The target is a bacterial polymerase nucleotidyl transferase domain-containing protein.

Target sequence: MTKEYILDFLKNNKQLLKEKYNVTKIGLFGSYARDEANEGSDIDLIIETSKKDFFLKSDLKDFLENTFDSKIDIGYLDSIREFYKRRIEKEILYV

Starting antibody Fv, numbered sequentially along each chain: VH: EVTLKESGPALVKPTQTLTLTCTFSGFSSPLSNVSAGWIRQPPGKALEWLANIKWKDKKYYNPSLKNRLTISKDTSKNQVVLTMTNMDPVDTATYYCARILPQAFSVWGQGTMVTVSS VL: DIQMTQSPSSLSASVGDRVTITCLASEDINNFLAWYQQKPGKAPKLLIYAAKYLQSGVPSRFSGSGSGTDYTLTISSLQPEDFATYYCQQGYNYPYTFGGGTKVEIK

Here is the predicted structure of the unmutated complex.
């Protein structure tokens, strides 16, 4: 599975992500974004939402895990320590 | 290199229970993070999906065989296990295990021929 | 259940030919369509996932296209190692279902 497939899926579903899960911005980071992913690699995502909601985030995670057959780690950029935030910002691929 | 290998009995009598194992090798992640499935192919026939076990241990079965199939993971042995009850000669086929990614069978085992006869 | 109708069931072609195989789903499968190659006595090998994405290690002469219910596998220039049976599979809804196969033979 390629980062191009992941990014295209997110891009083509931006309206669904906004309407159903309150997502206003979504980006890929981690091993897939760096072209270093292997068998069993997680898909690491950063989101911004119009309203933070634990259950909608959990539902989004489940939706994407079913779509990609892979573990999804979803974080809010503003919830990451400033040191790690700078590293992640250099590699994020927003759609 | 990621590989899968099926093992289990090659000859089974009618009404007996078949147990097949699929051993995963070369994965850097635990088997608990891997989705897998089983597919069979009767000689000269098309492929038939049997069961999936997703990375969160969620299980899905072909409804035509639902009451006969059980799929599980044995993470201590890096194995996915399929059990099929009440075997019949029409179940004679090559049985494959495969990794799922995404919603397709990305890596296949070599297959094991299972013959059901008296 | 979603039925997958594959055509043709067989074809004969020469090395260098452009080969097209079609797969029709009985309902919209939203691009959750895979293509496999299988040689006699061997396991299937994934070629294309999600209708159009090439699996790692698959030659670029293989391509997938289509949407909705209609999907196509194309081999742009057939090579000797491409003589095999090809299957489509939908992963949209359970049960996952396969097409009946297309056997590609040397003319």
């Amino acid at each position: 599975m390629t980062k191009e497939y992941i990014l295209d899926f997110l891009k083509n579903n931006k309206q669904l992500l906004k309407e159903k899960y309150n997502v206003t911005k979504i980006g890929l980071f981690g091993s897939y974004a760096r072209d270093e992913a292997n068998e069993g690699s997680d898909i690491d995502l950063i989101i911004e939402t119009s309203k933070k909601d634990f259950f909608l985030k959990s539902d989004l995670k489940d939706f994407l895990e079913n779509t990609f057959d892979s573990k999804i780690d979803i974080g809010y950029l503003d919830s990451i320590r400033e040191f790690y935030k700078r590293r992640i910002e250099k590699e994020i691929l927003y759609v | 290199e990621v590989t899968l290998k099926e093992s289990g009995p090659a000859l089974v009598k009618p009404t007996q229970t078949l147990t097949l194992t699929c051993t995963f090798s070369g994965f850097s992640s635990p088997l608990s993070n891997v989705s897998a499935g089983w597919i069979r192919q009767p000689p000269g026939k098309a492929l038939e999906w049997l069961a999936n076990i997703k990375w969160k241990d969620k299980k899905y079965y072909n409804p035509s065989l639902k009451n006969r199939l059980t799929i599980s993971k044995d993470t201590s042995k890096n194995q996915v296990v399929l059990t099929m009850t009440n075997m019949d000669p029409v179940d004679t086929a090559t049985y494959y295990c495969a990794r799922i990614l995404p919603q397709a069978f990305s890596v296949w085992g070599q297959g094991t021929m299972v013959t059901v006869s008296s | 259940d979603i039925q997958m109708t594959q055509s043709p069931s067989s074809l004969s072609a020469s090395v260098g030919d452009r080969v097209t195989i079609t797969c029709l789903a009985s309902e919209d499968i939203n691009n959750f369509l895979a293509w496999y190659q299988q040689k006699p006595g061997k396991a299937p090998k994934l070629l294309i996932y999600a209708a159009k994405y090439l699996q790692s290690g698959v030659p670029s002469r293989f391509s997938g296209s289509g949407s909705g219910t209609d999907y196509t596998l194309t081999i742009s220039s057939l090579q000797p190692e491409d003589f095999a049976t090809y299957y489509c599979q939908q992963g949209y809804n359970y049960p996952y279902t396969f097409g009946g196969g297309t056997k590609v033979e040397i003319k």

Every structure and every effect on binding described here is computed, not measured.

The first variant, heavy Trp55→Leu/Gln103→Arg, is a far better predicted binder than the start. In CDR-H2, Trp55 lies against target Glu65, Ser70 and Lys71, while the smaller leucine keeps only Ser70. In CDR-H3, Arg103 preserves the glutamine's hydrogen bonds, one to the backbone of target Asn66 and one from its own backbone to target Asp69, and adds packing against target Thr67. Heavy Lys54 also gains a hydrogen bond to target Asn66. A long, positive side chain plausibly suits this acidic region, but the two effects cannot be separated. Both substitutions carry forward as the running best.

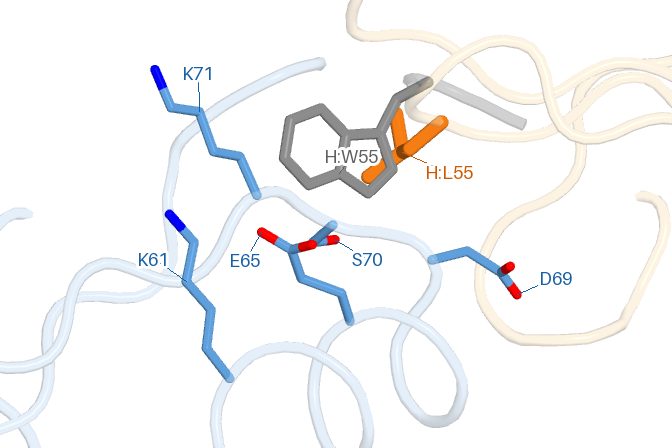
Heavy Trp55→Leu, with the old side chain in gray, the new one in orange, and target Lys61, Glu65, Asp69, Ser70 and Lys71 in blue. In every panel, a dashed line is a polar contact in that particular model; only those that persist from model to model count as bonds in the text.

Heavy Phe27→Ile/light Ala50→Ser is predicted to be very harmful, and is dropped. Heavy Phe27, in CDR-H1, only grazes target Glu39, and isoleucine makes no lasting contact. Light Ala50, in CDR-L2, rests against target Tyr5, whereas serine hydrogen-bonds to it. With little contact to lose at heavy 27, the likelier cost is trading a small nonpolar contact for a hydroxyl that must shed water to bind.

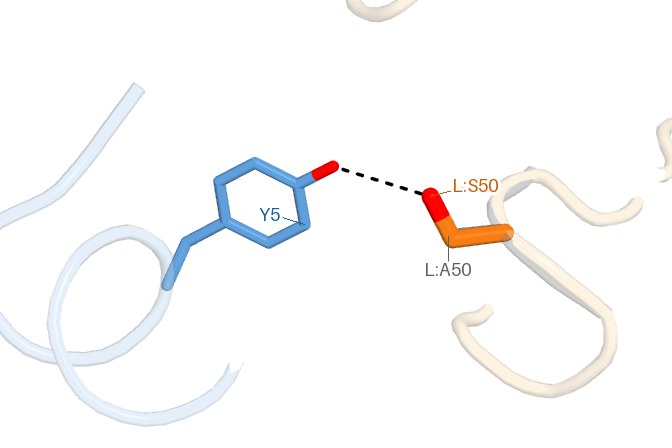
Light Ala50→Ser beside target Tyr5, with the old binder superimposed on the new pose.

Heavy Leu55→Glu/Arg103→Asp gives a much poorer predicted binder than the running best. The variant cannot be placed reliably on the target, so its contacts are unknown. In the running best, heavy Leu55 touches target Ser70, and heavy Arg103 engages target Asn66, Thr67 and Asp69. Two new carboxylates near target Glu65 and Asp69 could be repelled, and aspartate lacks arginine's reach. Neither substitution is kept.

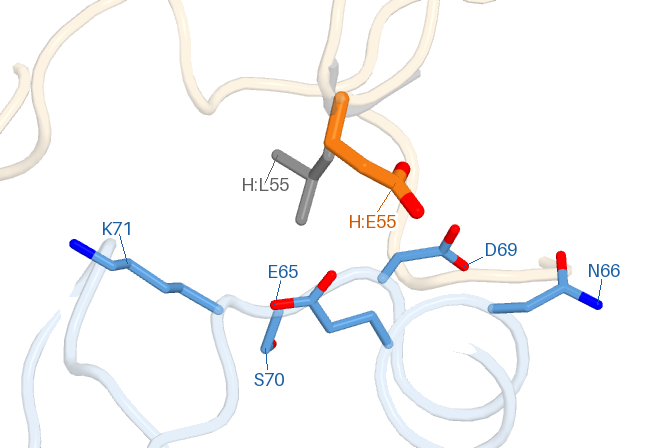
Heavy Leu55→Glu, superimposed on the earlier design's pose, near target Glu65, Asn66, Asp69, Ser70 and Lys71.

On its own, heavy Ser28→Leu is predicted to be harmless, with no gain. This CDR-H1 position exchanges a hydrogen bond to the backbone of target Glu39 for packing against target Asn38, while heavy Leu101 loses its contact with target Asp69. The target loop seems to accept either polar or nonpolar company here. Serine stays.

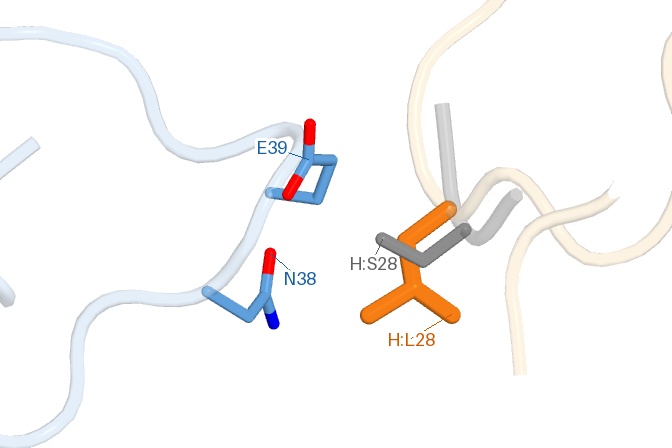
Heavy Ser28→Leu next to target Asn38 and Glu39.

With heavy Asn33→Arg/Arg103→Gln, the design becomes a far poorer predicted binder. Heavy Asn33, in CDR-H1, hardly reaches target Lys71. Arginine there adds a salt bridge to target Asp42 and a hydrogen bond to the backbone of target Gly40, but brings its positive charge close to that lysine. Heavy Gln103 keeps the backbone bond to target Asp69 and loses target Asn66 and Thr67. The repulsion, the loss of Arg103 or both apparently outweigh the new bonds, and the running best stands.

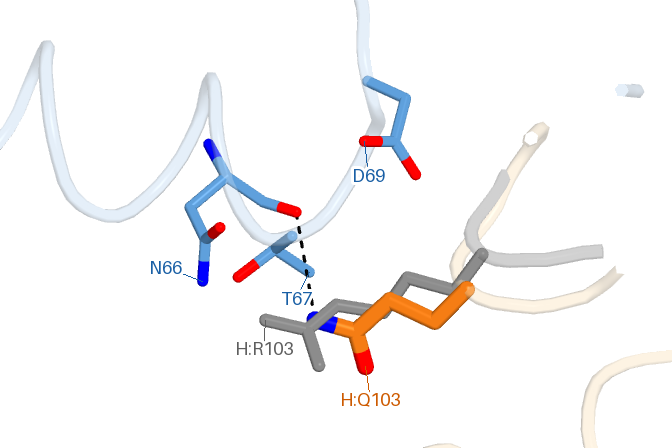
Heavy Arg103→Gln with target Asn66, Thr67 and Asp69.

Heavy Ser35→Val is predicted to be helpful. Serine at this CDR-H1 position only brushes target Asp69, whereas valine packs against it, and heavy Ile100 gives up its own contact with that residue. The branched side chain probably fills the space beside the aspartate more snugly. As the only substitution, it earns the credit, and it joins the running best.

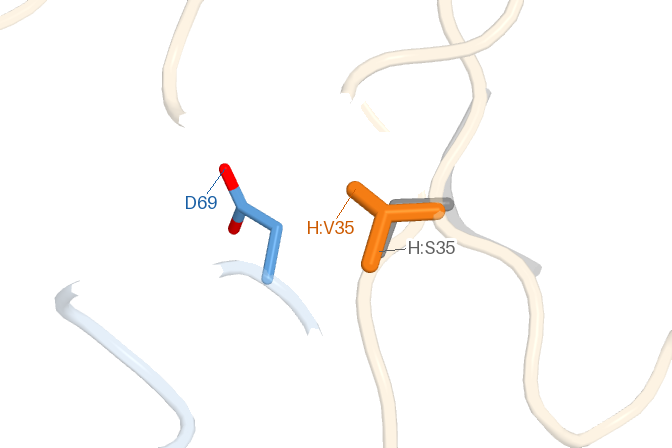
Heavy Ser35→Val beside target Asp69.

The pairing heavy Leu55→Phe/light Phe32→Met makes a poorer predicted binder and is set aside. Heavy Phe55 keeps the leucine's contacts with target Glu65 and Ser70 and adds target Asp69, but neighboring heavy Lys56 loses its salt bridge to Glu65. In CDR-L1, methionine fails to hold the contact that Phe32 makes with target Thr67. Either extra bulk in CDR-H2 or the missing light-chain ring could be responsible.

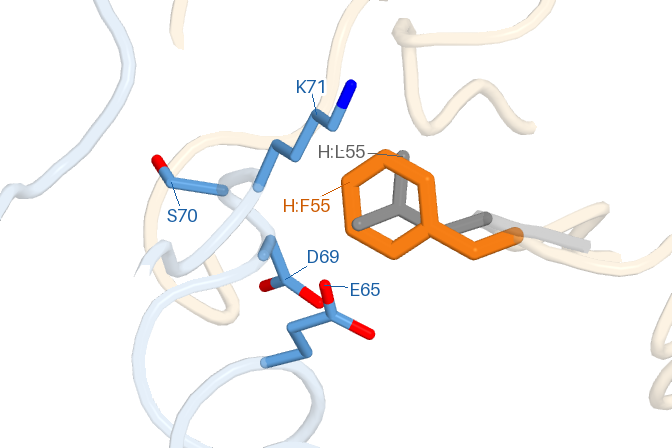
Heavy Leu55→Phe among target Glu65, Asp69, Ser70 and Lys71.

Heavy Arg103→Gln/light Ala50→Met is predicted to be strongly harmful. Glutamine retains the hydrogen bonds to target Asn66 and Asp69, yet neither it nor light Phe32 now packs against target Thr67, and heavy Lys56 loses its salt bridge to target Glu65. Light Met50 still touches target Tyr5, though its size may shift the fit. This second large drop involving Gln103 suggests that arginine supplies more than hydrogen bonds, although each comes with another substitution. The running best is unchanged.

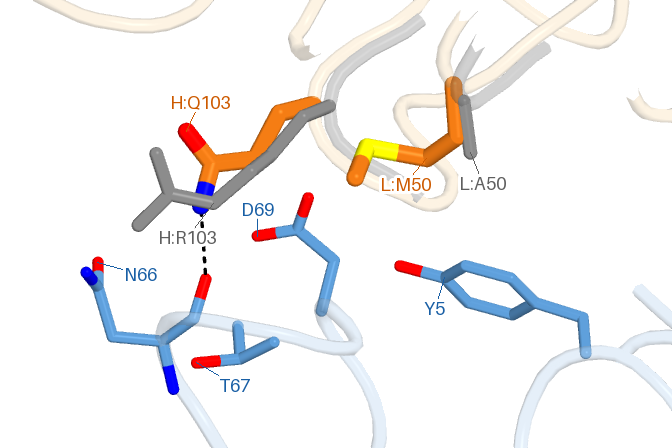
Heavy Arg103→Gln/light Ala50→Met with target Tyr5, Asn66, Thr67 and Asp69.

Predicted binding is about the same after heavy Ser29→Pro/Lys54→Gly. Proline sits against target Gly40 just as serine does. Glycine, in CDR-H2, removes both a salt bridge to target Asp69 and a hydrogen bond to target Asn66. Elsewhere, heavy Phe27 picks up target Asn38 and heavy Leu101 leaves target Met1. The lysine's bonds may scarcely repay the cost of removing water from them, or the proline may compensate. The pair is not adopted.

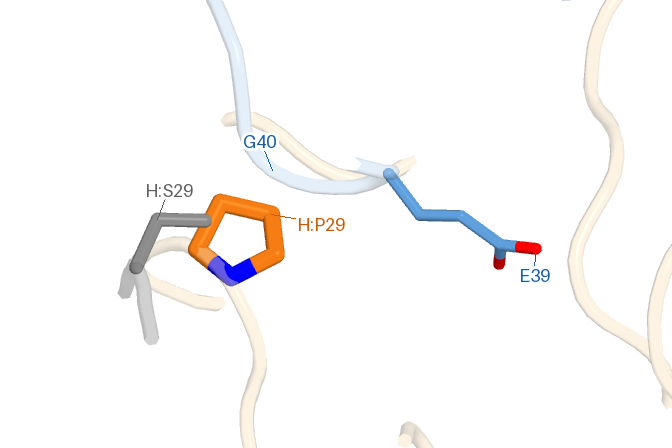
Heavy Ser29→Pro near target Glu39 and Gly40.

Heavy Lys56→Tyr/Pro102→Ala yields a better predicted binder. In CDR-H2, the lysine's salt bridges to target Asp62 and Glu65 give way to a tyrosine that hydrogen-bonds to target Lys61 and Glu65 and leans on the latter. In CDR-H3, the proline's packing against target Met1, Tyr5 and Phe68 is replaced by a backbone-to-backbone hydrogen bond with Phe68. Alanine has the amide hydrogen that proline lacks and allows more backbone conformations, and either feature could permit this bond. Heavy Asn33 and Leu55 also gain contact with target Lys71, and heavy Ile100 with target Asp69. Their separate shares are unknown, and both substitutions enter the running best.

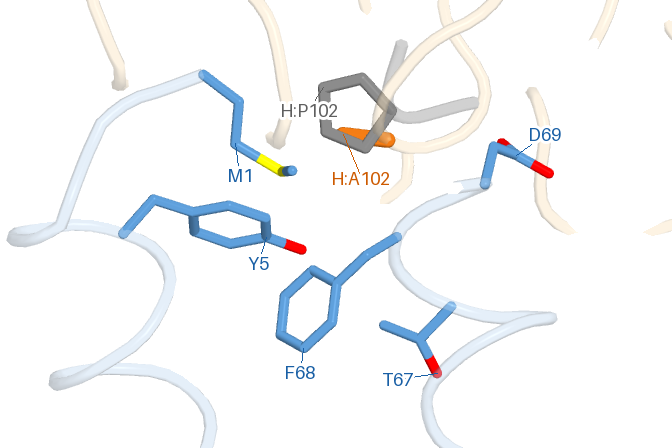
Heavy Pro102→Ala with target Met1, Tyr5, Thr67, Phe68 and Asp69.

Heavy Leu101→Lys/light Tyr94→Gly is predicted to be neutral and is not retained. Heavy Leu101, in CDR-H3, only skims the target, while lysine hydrogen-bonds to target Ser70 and the backbone of target Glu39. Light 94, in CDR-L3, has no persistent contact as either residue. The new bonds may simply replace ones that these groups would make with water.

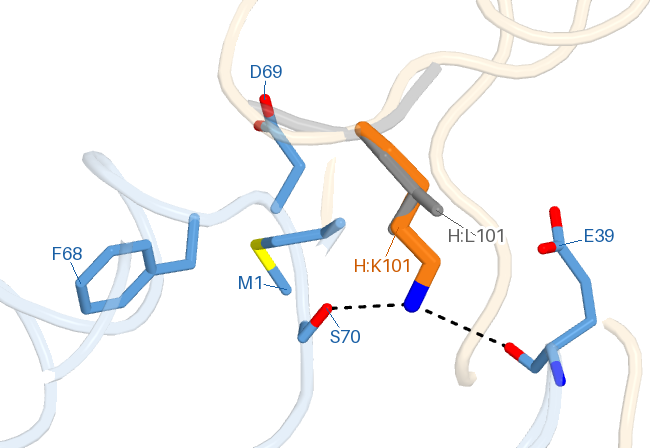
Heavy Leu101→Lys among target Met1, Glu39, Phe68, Asp69 and Ser70.

The variant heavy Phe27→Arg/Asn33→Gln is neither a better nor a poorer predicted binder. Arginine gives up the ring's contact with target Glu39 and just brushes target Asn38, while glutamine touches target Lys71 as asparagine does. Heavy Val2 also leaves target Glu39, and heavy Leu101 moves against it. The ring at heavy 27 thus looks dispensable, but the running best stays as it is.

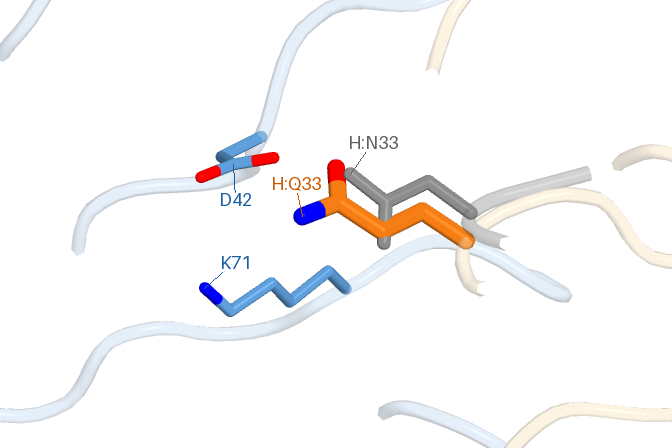
Heavy Asn33→Gln near target Asp42 and Lys71.

Heavy Phe27→Val/Tyr56→Leu is predicted to be harmless, without benefit, and is not carried forward. Neither new side chain holds a contact, so heavy 27 loses target Glu39 and heavy 56 loses target Lys61 and Glu65. New packing by heavy Leu101 on target Glu39 and light Tyr49 on target Met1 may offset this. The tyrosine's bonds seem to count for little, hinting that the earlier gain owes more to heavy Ala102 or to removing heavy Lys56.

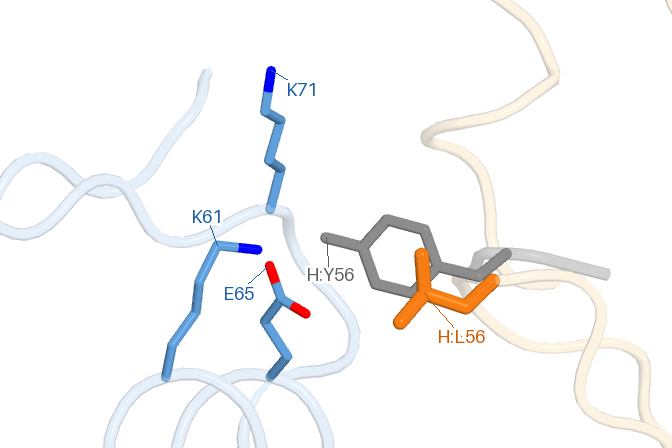
Heavy Tyr56→Leu with target Lys61, Glu65 and Lys71.

Heavy Ser29→Gly leaves predicted binding essentially level. The serine's contact with target Gly40 disappears, and heavy Phe27 takes it over. With serine, proline and glycine all tolerated, this CDR-H1 position appears to ask little of its side chain. The running best keeps serine.

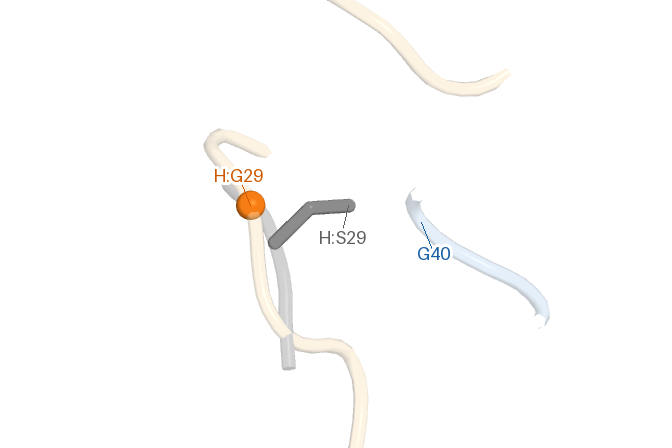
Heavy Ser29→Gly beside target Gly40.

For heavy Arg99→Asn, the prediction is a harmless change with no advantage. This CDR-H3 arginine holds target Glu39 through a salt bridge, packing and a hydrogen bond to its backbone, whereas asparagine offers only a hydrogen bond. Heavy Ser106 and Leu101, however, gain contacts with the same glutamate, which may make up the difference. Arginine remains, though its charge does not appear essential.

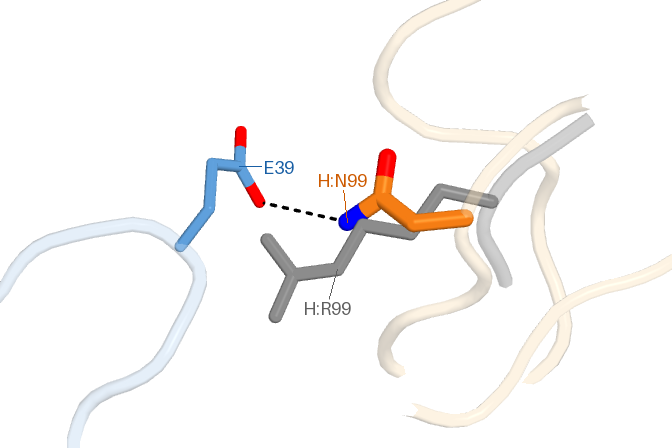
Heavy Arg99→Asn next to target Glu39.

Heavy Tyr56→Glu/Ile100→Val is about as good a predicted binder as the running best, and does not replace it. Glutamate trades the tyrosine's contacts for a salt bridge to target Lys61, but sits near target Asp62 and Glu65, so attraction and repulsion may cancel. In CDR-H3, valine meets target Asp69 just as isoleucine does, consistent with their similar branched shapes.

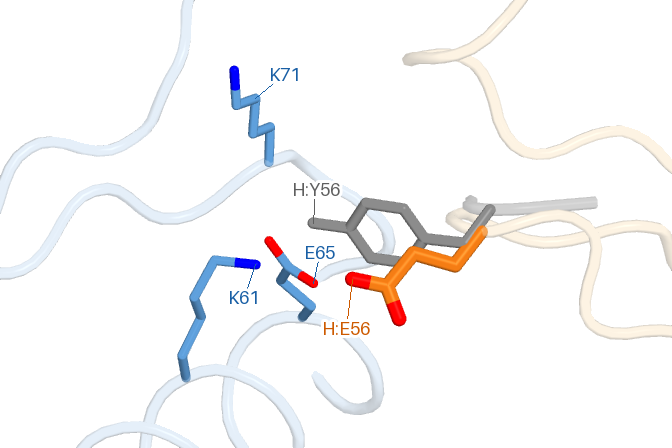
Heavy Tyr56→Glu with target Lys61, Glu65 and Lys71.

Heavy Leu55→Asn/light Phe32→Gln is predicted to be harmful and is discarded. Asparagine replaces the leucine's packing against target Glu65 and Lys71 with a hydrogen bond to Glu65, and heavy Tyr56 loses its hold on that glutamate. Light Gln32 leaves target Thr67 and makes only glancing contact with target Tyr5. Lost nonpolar packing is a reasonable explanation, though the cost cannot be assigned to one site.

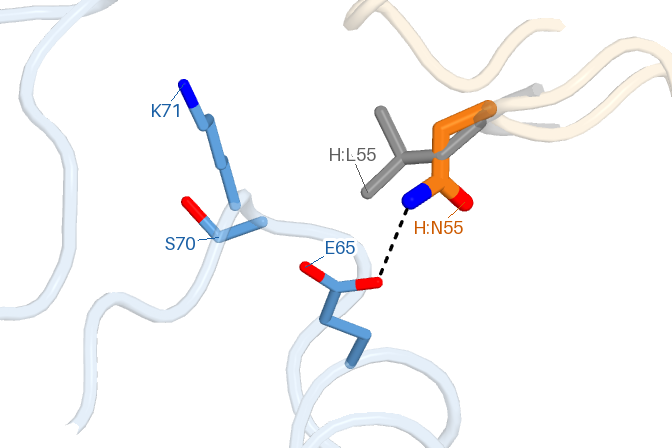
Heavy Leu55→Asn near target Glu65, Ser70 and Lys71.

The best design overall carries heavy Ser35→Val/Trp55→Leu/Lys56→Tyr/Pro102→Ala/Gln103→Arg and an unchanged light chain. It is a far better predicted binder than the start, with a confidently modelled interface.

Final sequence: VH: EVTLKESGPALVKPTQTLTLTCTFSGFSSPLSNVVAGWIRQPPGKALEWLANIKLYDKKYYNPSLKNRLTISKDTSKNQVVLTMTNMDPVDTATYYCARILARAFSVWGQGTMVTVSS VL: DIQMTQSPSSLSASVGDRVTITCLASEDINNFLAWYQQKPGKAPKLLIYAAKYLQSGVPSRFSGSGSGTDYTLTISSLQPEDFATYYCQQGYNYPYTFGGGTKVEIK

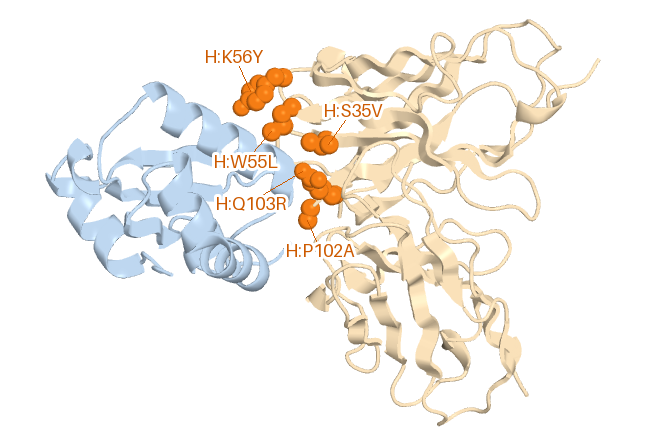
The whole final complex, with the target in pale blue, the binder in pale orange and the side chains that differ from the start as orange spheres.

The predictions favor a binder that fits closely around the target's helix end and loop from Glu65 to Lys71. The cleanest evidence supports valine at heavy 35, against target Asp69. Paired substitutions point to arginine at heavy 103 by target Asn66 and Asp69, a medium aliphatic leucine at heavy 55, and alanine at heavy 102, whose backbone bonds to target Phe68. On the light chain, they favor keeping the Phe32 ring against target Thr67 and the small, nonpolar Ala50 against target Tyr5.

Heavy 27 to 29 and 99, around target Asn38 to Gly40, appear more forgiving, as do heavy 54 and 101, and heavy 56 accepts tyrosine, leucine or glutamate. The predictions argue against acids at heavy 55 and 103 together, glutamine at heavy 103, aromatic or polar replacements at heavy 55, polar or bulky residues at light 50, and removing the ring at light 32, though none of these is tested alone. An added hydrogen bond or salt bridge is not in itself a reason to expect tighter binding to this target.